# Single and Combined Substitutions in a Nanobody Against a PepSY Domain-Containing Protein

The target is a PepSY domain-containing protein.

Target sequence: MSFTHAANETSSIRTPAGQSLSLGDSYADMQSRMHLSPSSMITHELQEGKNRYLAMDYTYEVENMLYTITIVNDRVKKIEWLNTDQDMQTKITKQ

Starting nanobody, numbered sequentially along the chain: QVQLVESGGGLVQPGRSLRLSCAASGYTVSTYFMAWYRQAPGKQRELVASIFSYGSTKYADSVKGRFTISRDNGKNTVYLQMNSLKPEDTAVYYCNVFAGGYWGQGTQVTVSS

In silico complex, binder last:
Amino acid sequence: MSFTHAANETSSIRTPAGQSLSLGDSYADMQSRMHLSPSSMITHELQEGKNRYLAMDYTYEVENMLYTITIVNDRVKKIEWLNTDQDMQTKITKQ
Amino acid sequence: QVQLVESGGGLVQPGRSLRLSCAASGYTVSTYFMAWYRQAPGKQRELVASIFSYGSTKYADSVKGRFTISRDNGKNTVYLQMNSLKPEDTAVYYCNVFAGGYWGQGTQVTVSS
């Protein structure tokens, strides 16, 4: 079980540049549509059944917002966001 | 792989202080977002304090002025200094790198007379 209640998982976001980024988009799409450099990148192994994949978690720090885009095989596999500035538990859980 | 190990918890009386440590391996803490979370019995895990890659810090309203998050690059460790502890601070405390990381066992903090 993940830490799912600390962050919001979604299938798409409106990026800071005003564009849409969705599951299945390419790494190049992420770079162009986020229009920012990520503040960090973490690699880890993701296991689904018998298969192991290299996952790349790109984190973008935009004011009070964090976005983490997980890339597997050149595709957006997961999109997560967190608002760090507000009554975080209440606002995150009601979204 | 990234591993984070929390320590420093314990049983203390209200008004006392504790310092939690988060020892990191598999990445360098000086360049990544890091955060402390806590989970009290029967409640959801909540974000308590965060330190951004550029050094900015943020805190939940319930702990502002009492808790301080910091980083020691020489020891590859992130700390949570908890002053003026209250019974409502009782929880298991976890450190984490927001997304994609693993949650460790945490460290128990119990504030009780």

Every statement about binding here rests on computed structures and computed interface scores; none of it has been measured.

## 1. S53H

The starting design is the first template. The substitution is S53H, in CDR2, exchanging a small polar side chain for a larger aromatic imidazole. The template's modelled pose is too uncertain to say what S53 touches. What S53H is predicted to do to binding is weaken it, and the template stays. H53 has no reliable contacts either, so the structures offer no explanation for the loss.

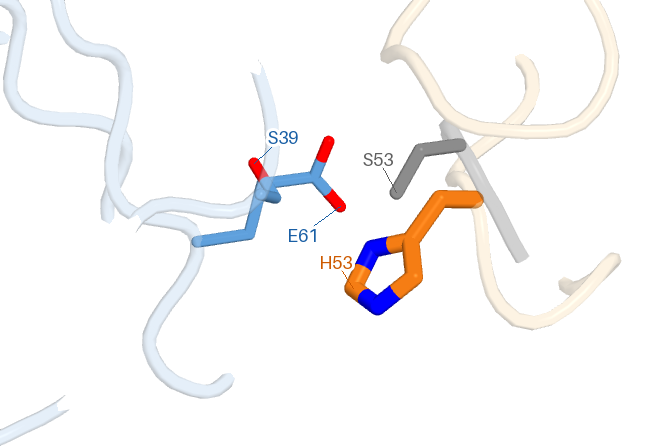
Close-up of S53H, with the old side chain in gray, the new one in orange and target residues S39 and E61 in blue. Only one of the repeated predictions is pictured each time, with dashes for its possible hydrogen bonds; some don't hold up in repeat predictions, and the text doesn't count them.

## 2. S53H, F98L, G100K, G101L

This variant combines S53H in CDR2 with three CDR3 substitutions: F98L, G100K and G101L. As before, the template's contacts at these positions cannot be assigned with confidence. Against the target, the four-substitution variant is predicted to perform worse than the template, which is retained. The new residues have no dependable pose. S53H is already unfavorable alone in the predictions, so the share owed to the CDR3 changes cannot be separated out.

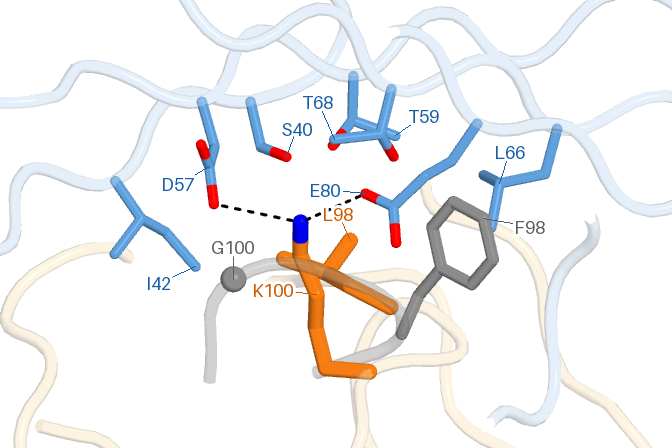
Close-up of F98L and G100K, with target residues S40, I42, D57, T59, L66, T68 and E80.

## 3. Y32G

Y32G removes the whole side chain from a CDR1 position, leaving glycine where a bulky aromatic ring was. What Y32 contacts in the template is again unclear. The Y32G variant's engagement with the target likely intensifies, and this design becomes the new template. G32 makes only a glancing contact with the target's E61, so its own contacts explain little. One inference is that a large ring is poorly accommodated here and that its removal lets the binder settle.

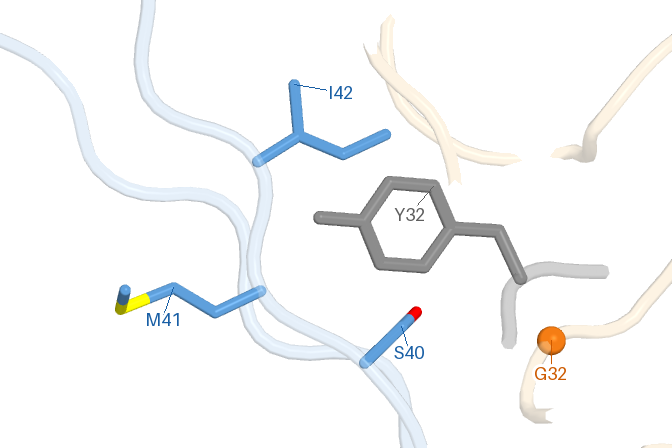
Close-up of Y32G, with target residues S40, M41 and I42.

## 4. Y59G

Y59G again replaces a tyrosine with glycine, this time near the end of CDR2. In the template, Y59 has no lasting contact with the target. With Y59G, the complex is predicted to stay about as strong as before, and the template is kept. G59 gains no stable contact, while neighboring K58 loses its packing against the target's N64. The likely reason for the small effect is that the tyrosine ring contributes little to the interface to begin with.

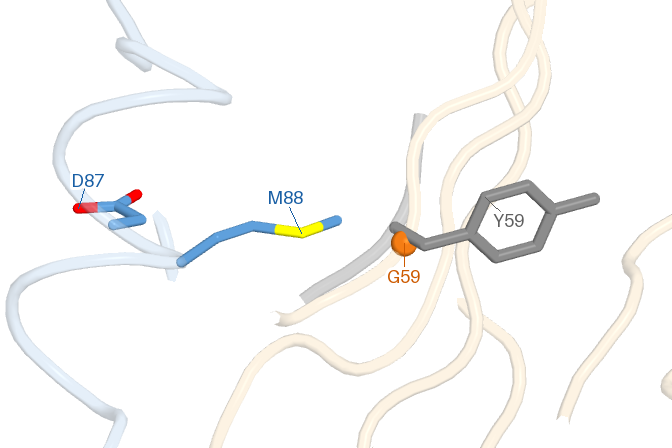
Close-up of Y59G, with target residues D87 and M88.

## 5. Y27D, F52I, Y54E, Y59K

Four substitutions come together: Y27D in CDR1, and F52I, Y54E and Y59K in CDR2. In the template, Y27 packs against I42 of the target, F52 lies against E61, L66 and T84, and Y54 grazes E61; Y59 has no steady partner. Carrying all four, the binder is predicted to bind far worse than the template, which remains in place. No trustworthy pose emerges, so the new contacts are unknown. A probable contributor is charge, since Y54E places an acidic side chain where the template meets the acidic E61, but the four effects cannot be disentangled.

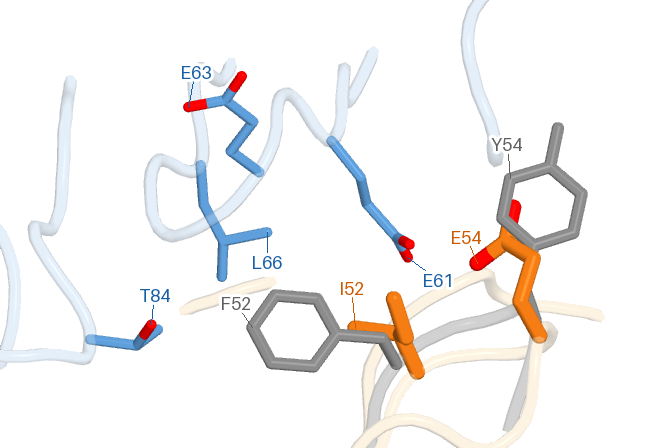
Close-up of F52I and Y54E laid onto the earlier design's pose, with target residues E61, E63, L66 and T84.

## 6. K58T

K58T shortens a CDR2 side chain and removes its positive charge. K58 packs against N64 of the target in the template. Swap in K58T and the binder is predicted to end up far weaker, so the template stands. T58 has no confidently modelled contacts. The loss plausibly reflects the missing length and charge of lysine, as acidic D85 also lies in this region of the target.

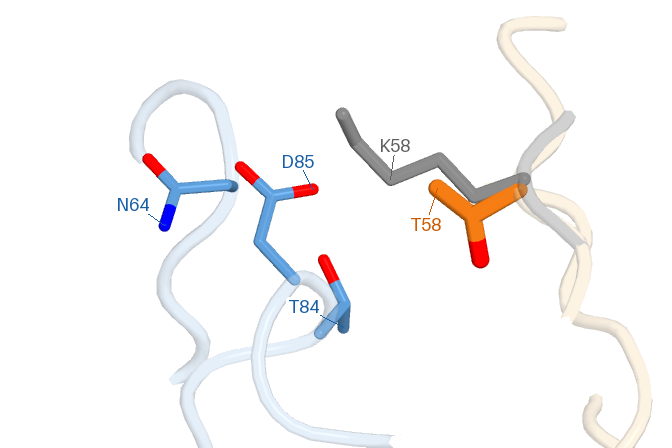
Close-up of K58T laid onto the earlier design's pose, with target residues N64, T84 and D85.

## 7. K58Y

K58Y alters the same CDR2 position but keeps a large side chain, trading the flexible, charged lysine for an aromatic ring. The starting point is unchanged: K58 rests against the target's N64. What K58Y is predicted to do to binding is weaken it by a large margin, and the template is not replaced. Y58 cannot be placed reliably. Because bulk is preserved here and charge is not, the result suggests that size alone does not substitute for lysine.

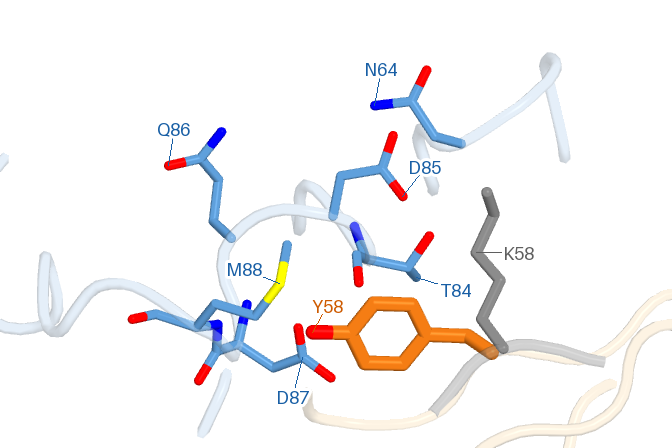
Close-up of K58Y laid onto the earlier design's pose, with target residues N64, T84, D85, Q86, D87 and M88.

## 8. F33L

F33L exchanges an aromatic CDR1 side chain for a smaller aliphatic one. In the template, F33 packs against L66 and T84 of the target. Against the target, the F33L variant is predicted to perform far worse than the template, which carries on. L33 has no dependable contacts. Both side chains are hydrophobic, so the inference is that the greater size and flat ring of phenylalanine matter here, beyond greasiness alone.

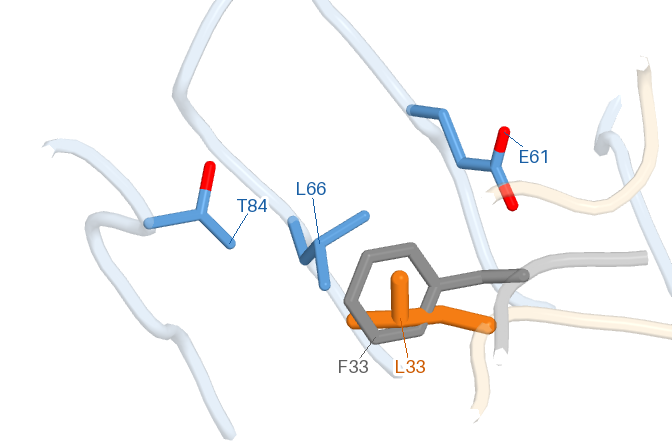
Close-up of F33L, with target residues E61, L66 and T84.

## 9. K58N

K58N puts a short, neutral amide at the CDR2 position where lysine packs against the target's N64. The K58N variant's engagement with the target likely fades, and the template holds. The decline is plain, though not as large as with K58T or K58Y. N58 has no confident contacts. Asparagine is polar but lacks lysine's reach and positive charge, which is consistent with the other replacements at this position.

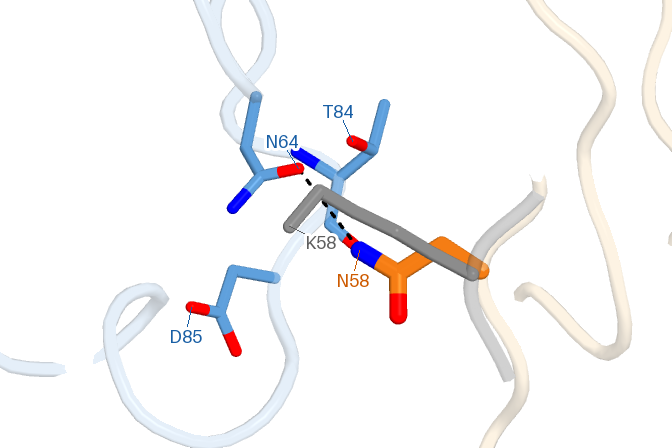
Close-up of K58N, with target residues N64, T84 and D85.

## 10. F98A

F98A cuts a large CDR3 side chain back to a methyl group. In the template, F98 packs broadly across the target, against L66, Y67, T68, E80, W81 and L82. With F98A, the complex is predicted to strengthen, and this design becomes the template. A98 itself only brushes T59, L66 and T68, but the whole pose shifts: F33 now packs on L82, K58 on D85, and the backbone of A99 hydrogen-bonds to T68, while R45 gives up its packing on F3. Perhaps the smaller side chain allows a better overall fit, with these contacts repaying those lost with the ring.

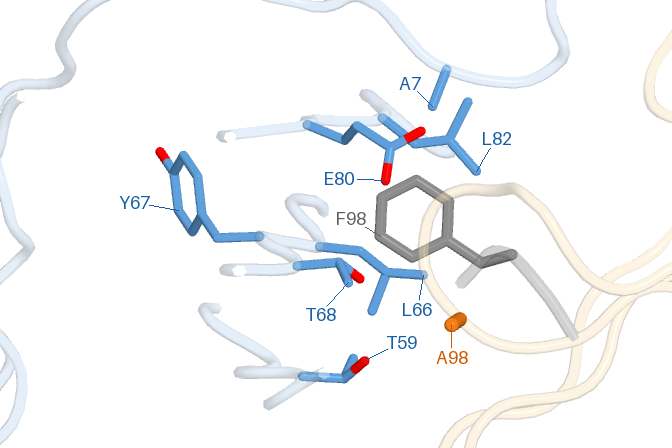
Close-up of F98A, with target residues A7, T59, L66, Y67, T68, E80 and L82.

## 11. T31S, S50A, Y54K, V97T

This variant joins T31S in CDR1, S50A and Y54K in CDR2, and V97T in CDR3. All four template residues touch the target only lightly: T31 at S39, S50 at T84, Y54 at E61 and V97 at I42. Carrying the set, the binder is predicted to bind better than the template and replaces it. S31 and T97 keep their faint contacts, A50 moves to M88, and K54 finds no steady partner. Elsewhere, A98 now packs on L66, but K58 loses T84 and D85, and A99 loses its backbone hydrogen bond to T68. These contacts do not account for the gain, nor do they show which substitution provides it.

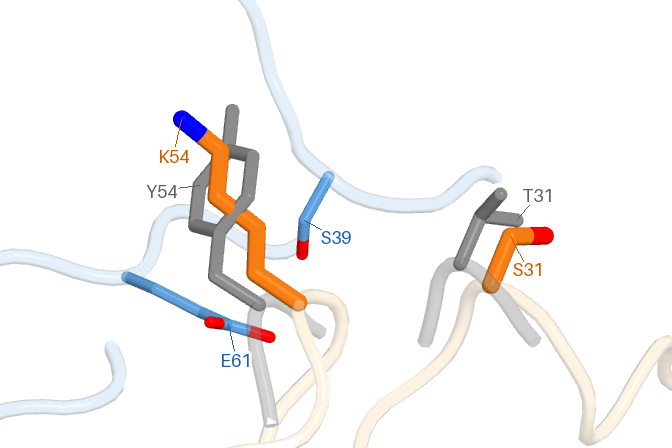
Close-up of T31S and Y54K, with target residues S39 and E61.

## 12. M34N

M34N places a polar amide at a CDR1 position held by a hydrophobic methionine. M34 has no steady contact with the target in the template. Swap in M34N and the binder is predicted to end up weaker, so the template is unchanged. N34 does not reach the target either. A99 gains packing on L66 and E80 and a backbone hydrogen bond to T68, but F33 loses L82, and both F52 and A98 lose L66. The effect is therefore probably indirect, with a polar group disturbing how the neighboring hydrophobic residues are held.

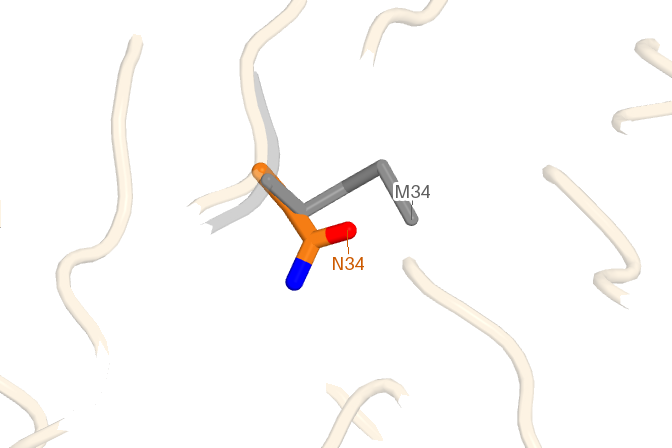
Close-up of M34N, with no target residue close enough to be drawn.

## 13. Y59R

Y59R replaces the CDR2 tyrosine with a long, positively charged side chain. In the current template, Y59 makes slight contact with M88 of the target. What Y59R is predicted to do to binding is leave it about as it was, and the template is kept. R59 has no stable contact. As with Y59G, the likely explanation is that this position carries little of the interface.

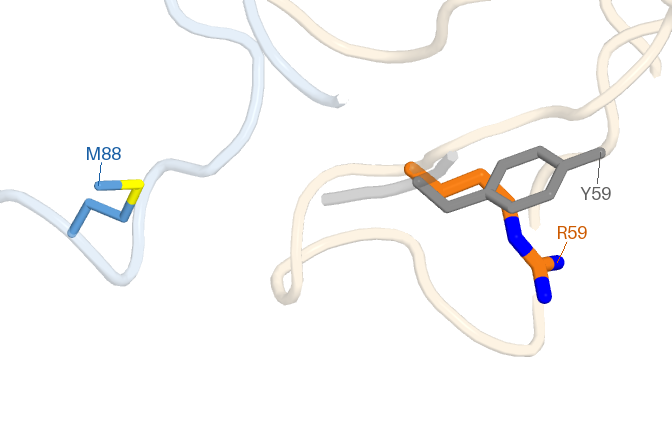
Close-up of Y59R, with target residue M88.

## 14. N96I

N96I turns a polar position at the start of CDR3 into a branched, hydrophobic one. N96 makes no lasting contact with the target in the template. Against the target, the N96I variant is predicted to perform far better than the template, and it takes over that role. I96 lightly touches L82. Around it, Y27 gains packing on S40, while Y37 gives up A6 for L82 and a hydrogen bond to D87; F33 loses L82 and F52 loses L66. A hydrophobic side chain suits the neighborhood of L82, though so light a contact is unlikely to explain the full gain.

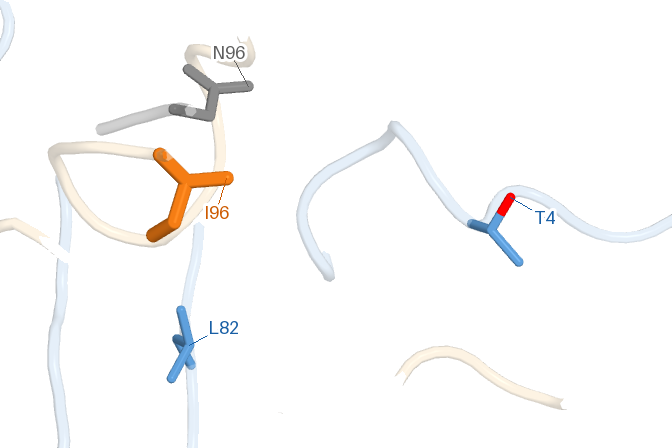
Close-up of N96I, with target residues T4 and L82.

## 15. Y27Q, S53N, K58S, Y102L

The four substitutions are Y27Q in CDR1, S53N and K58S in CDR2, and Y102L in CDR3. In the template, Y27 packs on S40 and I42, and S53 hydrogen-bonds to E61 through both backbone and side chain. K58 packs on T84 and M88, hydrogen-bonds to T84 and forms a salt bridge with D85; Y102 packs on I42 and hydrogen-bonds to D57. The combined variant's engagement with the target likely fades sharply, and the template stays. Its pose is too uncertain to assign new contacts. K58S cannot maintain the salt bridge, a likely part of the loss, but the other three changes may contribute as well.

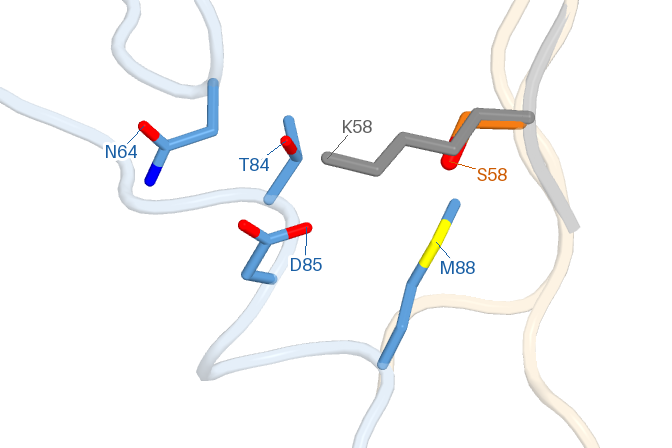
Close-up of K58S laid onto the earlier design's pose, with target residues N64, T84, D85 and M88.

## 16. Y27S, A50V, F52W, Y102R

Here Y27S in CDR1 joins A50V and F52W in CDR2 and Y102R in CDR3. The template's Y27 packs on S40 and I42, A50 grazes M88, F52 packs on E61, and Y102 packs on I42 and hydrogen-bonds to D57. With these four substitutions, the complex is predicted to weaken greatly, and the template is retained. No reliable new contacts can be described. Y27S and Y102R both remove aromatic rings that pack on I42, which may explain part of the decline; the separate effects remain unresolved.

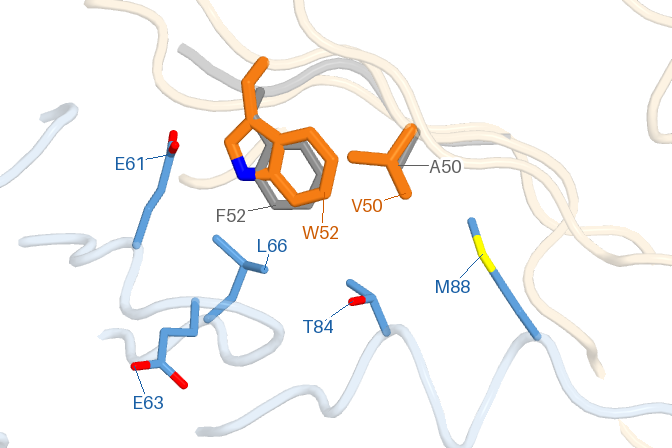
Close-up of F52W and A50V laid onto the earlier design's pose, with target residues E61, E63, L66, T84 and M88.

## Final design

The overall best is the N96I design, which also carries Y32G, F98A, T31S, S50A, Y54K and V97T. It is predicted to bind far better than the starting nanobody, through a confidently modelled interface.

Final sequence: QVQLVESGGGLVQPGRSLRLSCAASGYTVSSGFMAWYRQAPGKQRELVAAIFSKGSTKYADSVKGRFTISRDNGKNTVYLQMNSLKPEDTAVYYCITAAGGYWGQGTQVTVSS

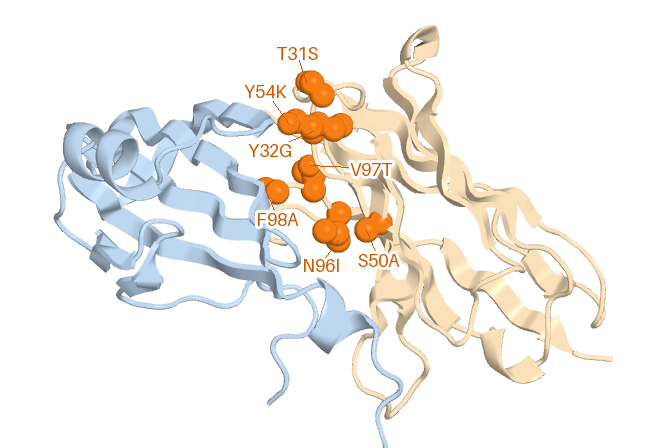
The whole final complex, with the target in pale blue, the binder in pale orange and the side chains that differ from the start as orange spheres.

## What this target wants from a binder

The predictions favor a lysine at binder position 58, where it can pair with the target's D85 and pack on T84 and M88. Threonine, tyrosine and asparagine each lose ground there alone, and serine does so in combination. They also favor an aromatic ring at position 33, against L66 and T84, where even leucine is a poor replacement.

Y27 and Y102 appear to form an aromatic pair over I42, with Y102 also bonded to D57. F52 and S53 both meet E61. Support for keeping Y27, F52 and Y102 is weaker, because they change only within groups; at S53, histidine is unfavorable alone, though that test predates a confident pose.

In CDR3, the predictions favor a hydrophobic isoleucine at 96 and a small alanine at 98. Neighboring A99 then packs along L66, Y67, T68, E80 and W81, with its backbone bonded to T68. Glycine is preferred over tyrosine at 32, while position 59 tolerates both glycine and arginine.

What to avoid, on this evidence, is losing the positive charge at 58, trimming the ring at 33, or placing a polar asparagine at 34. Acidic side chains facing E61 also look risky, though that rests on a single combined variant.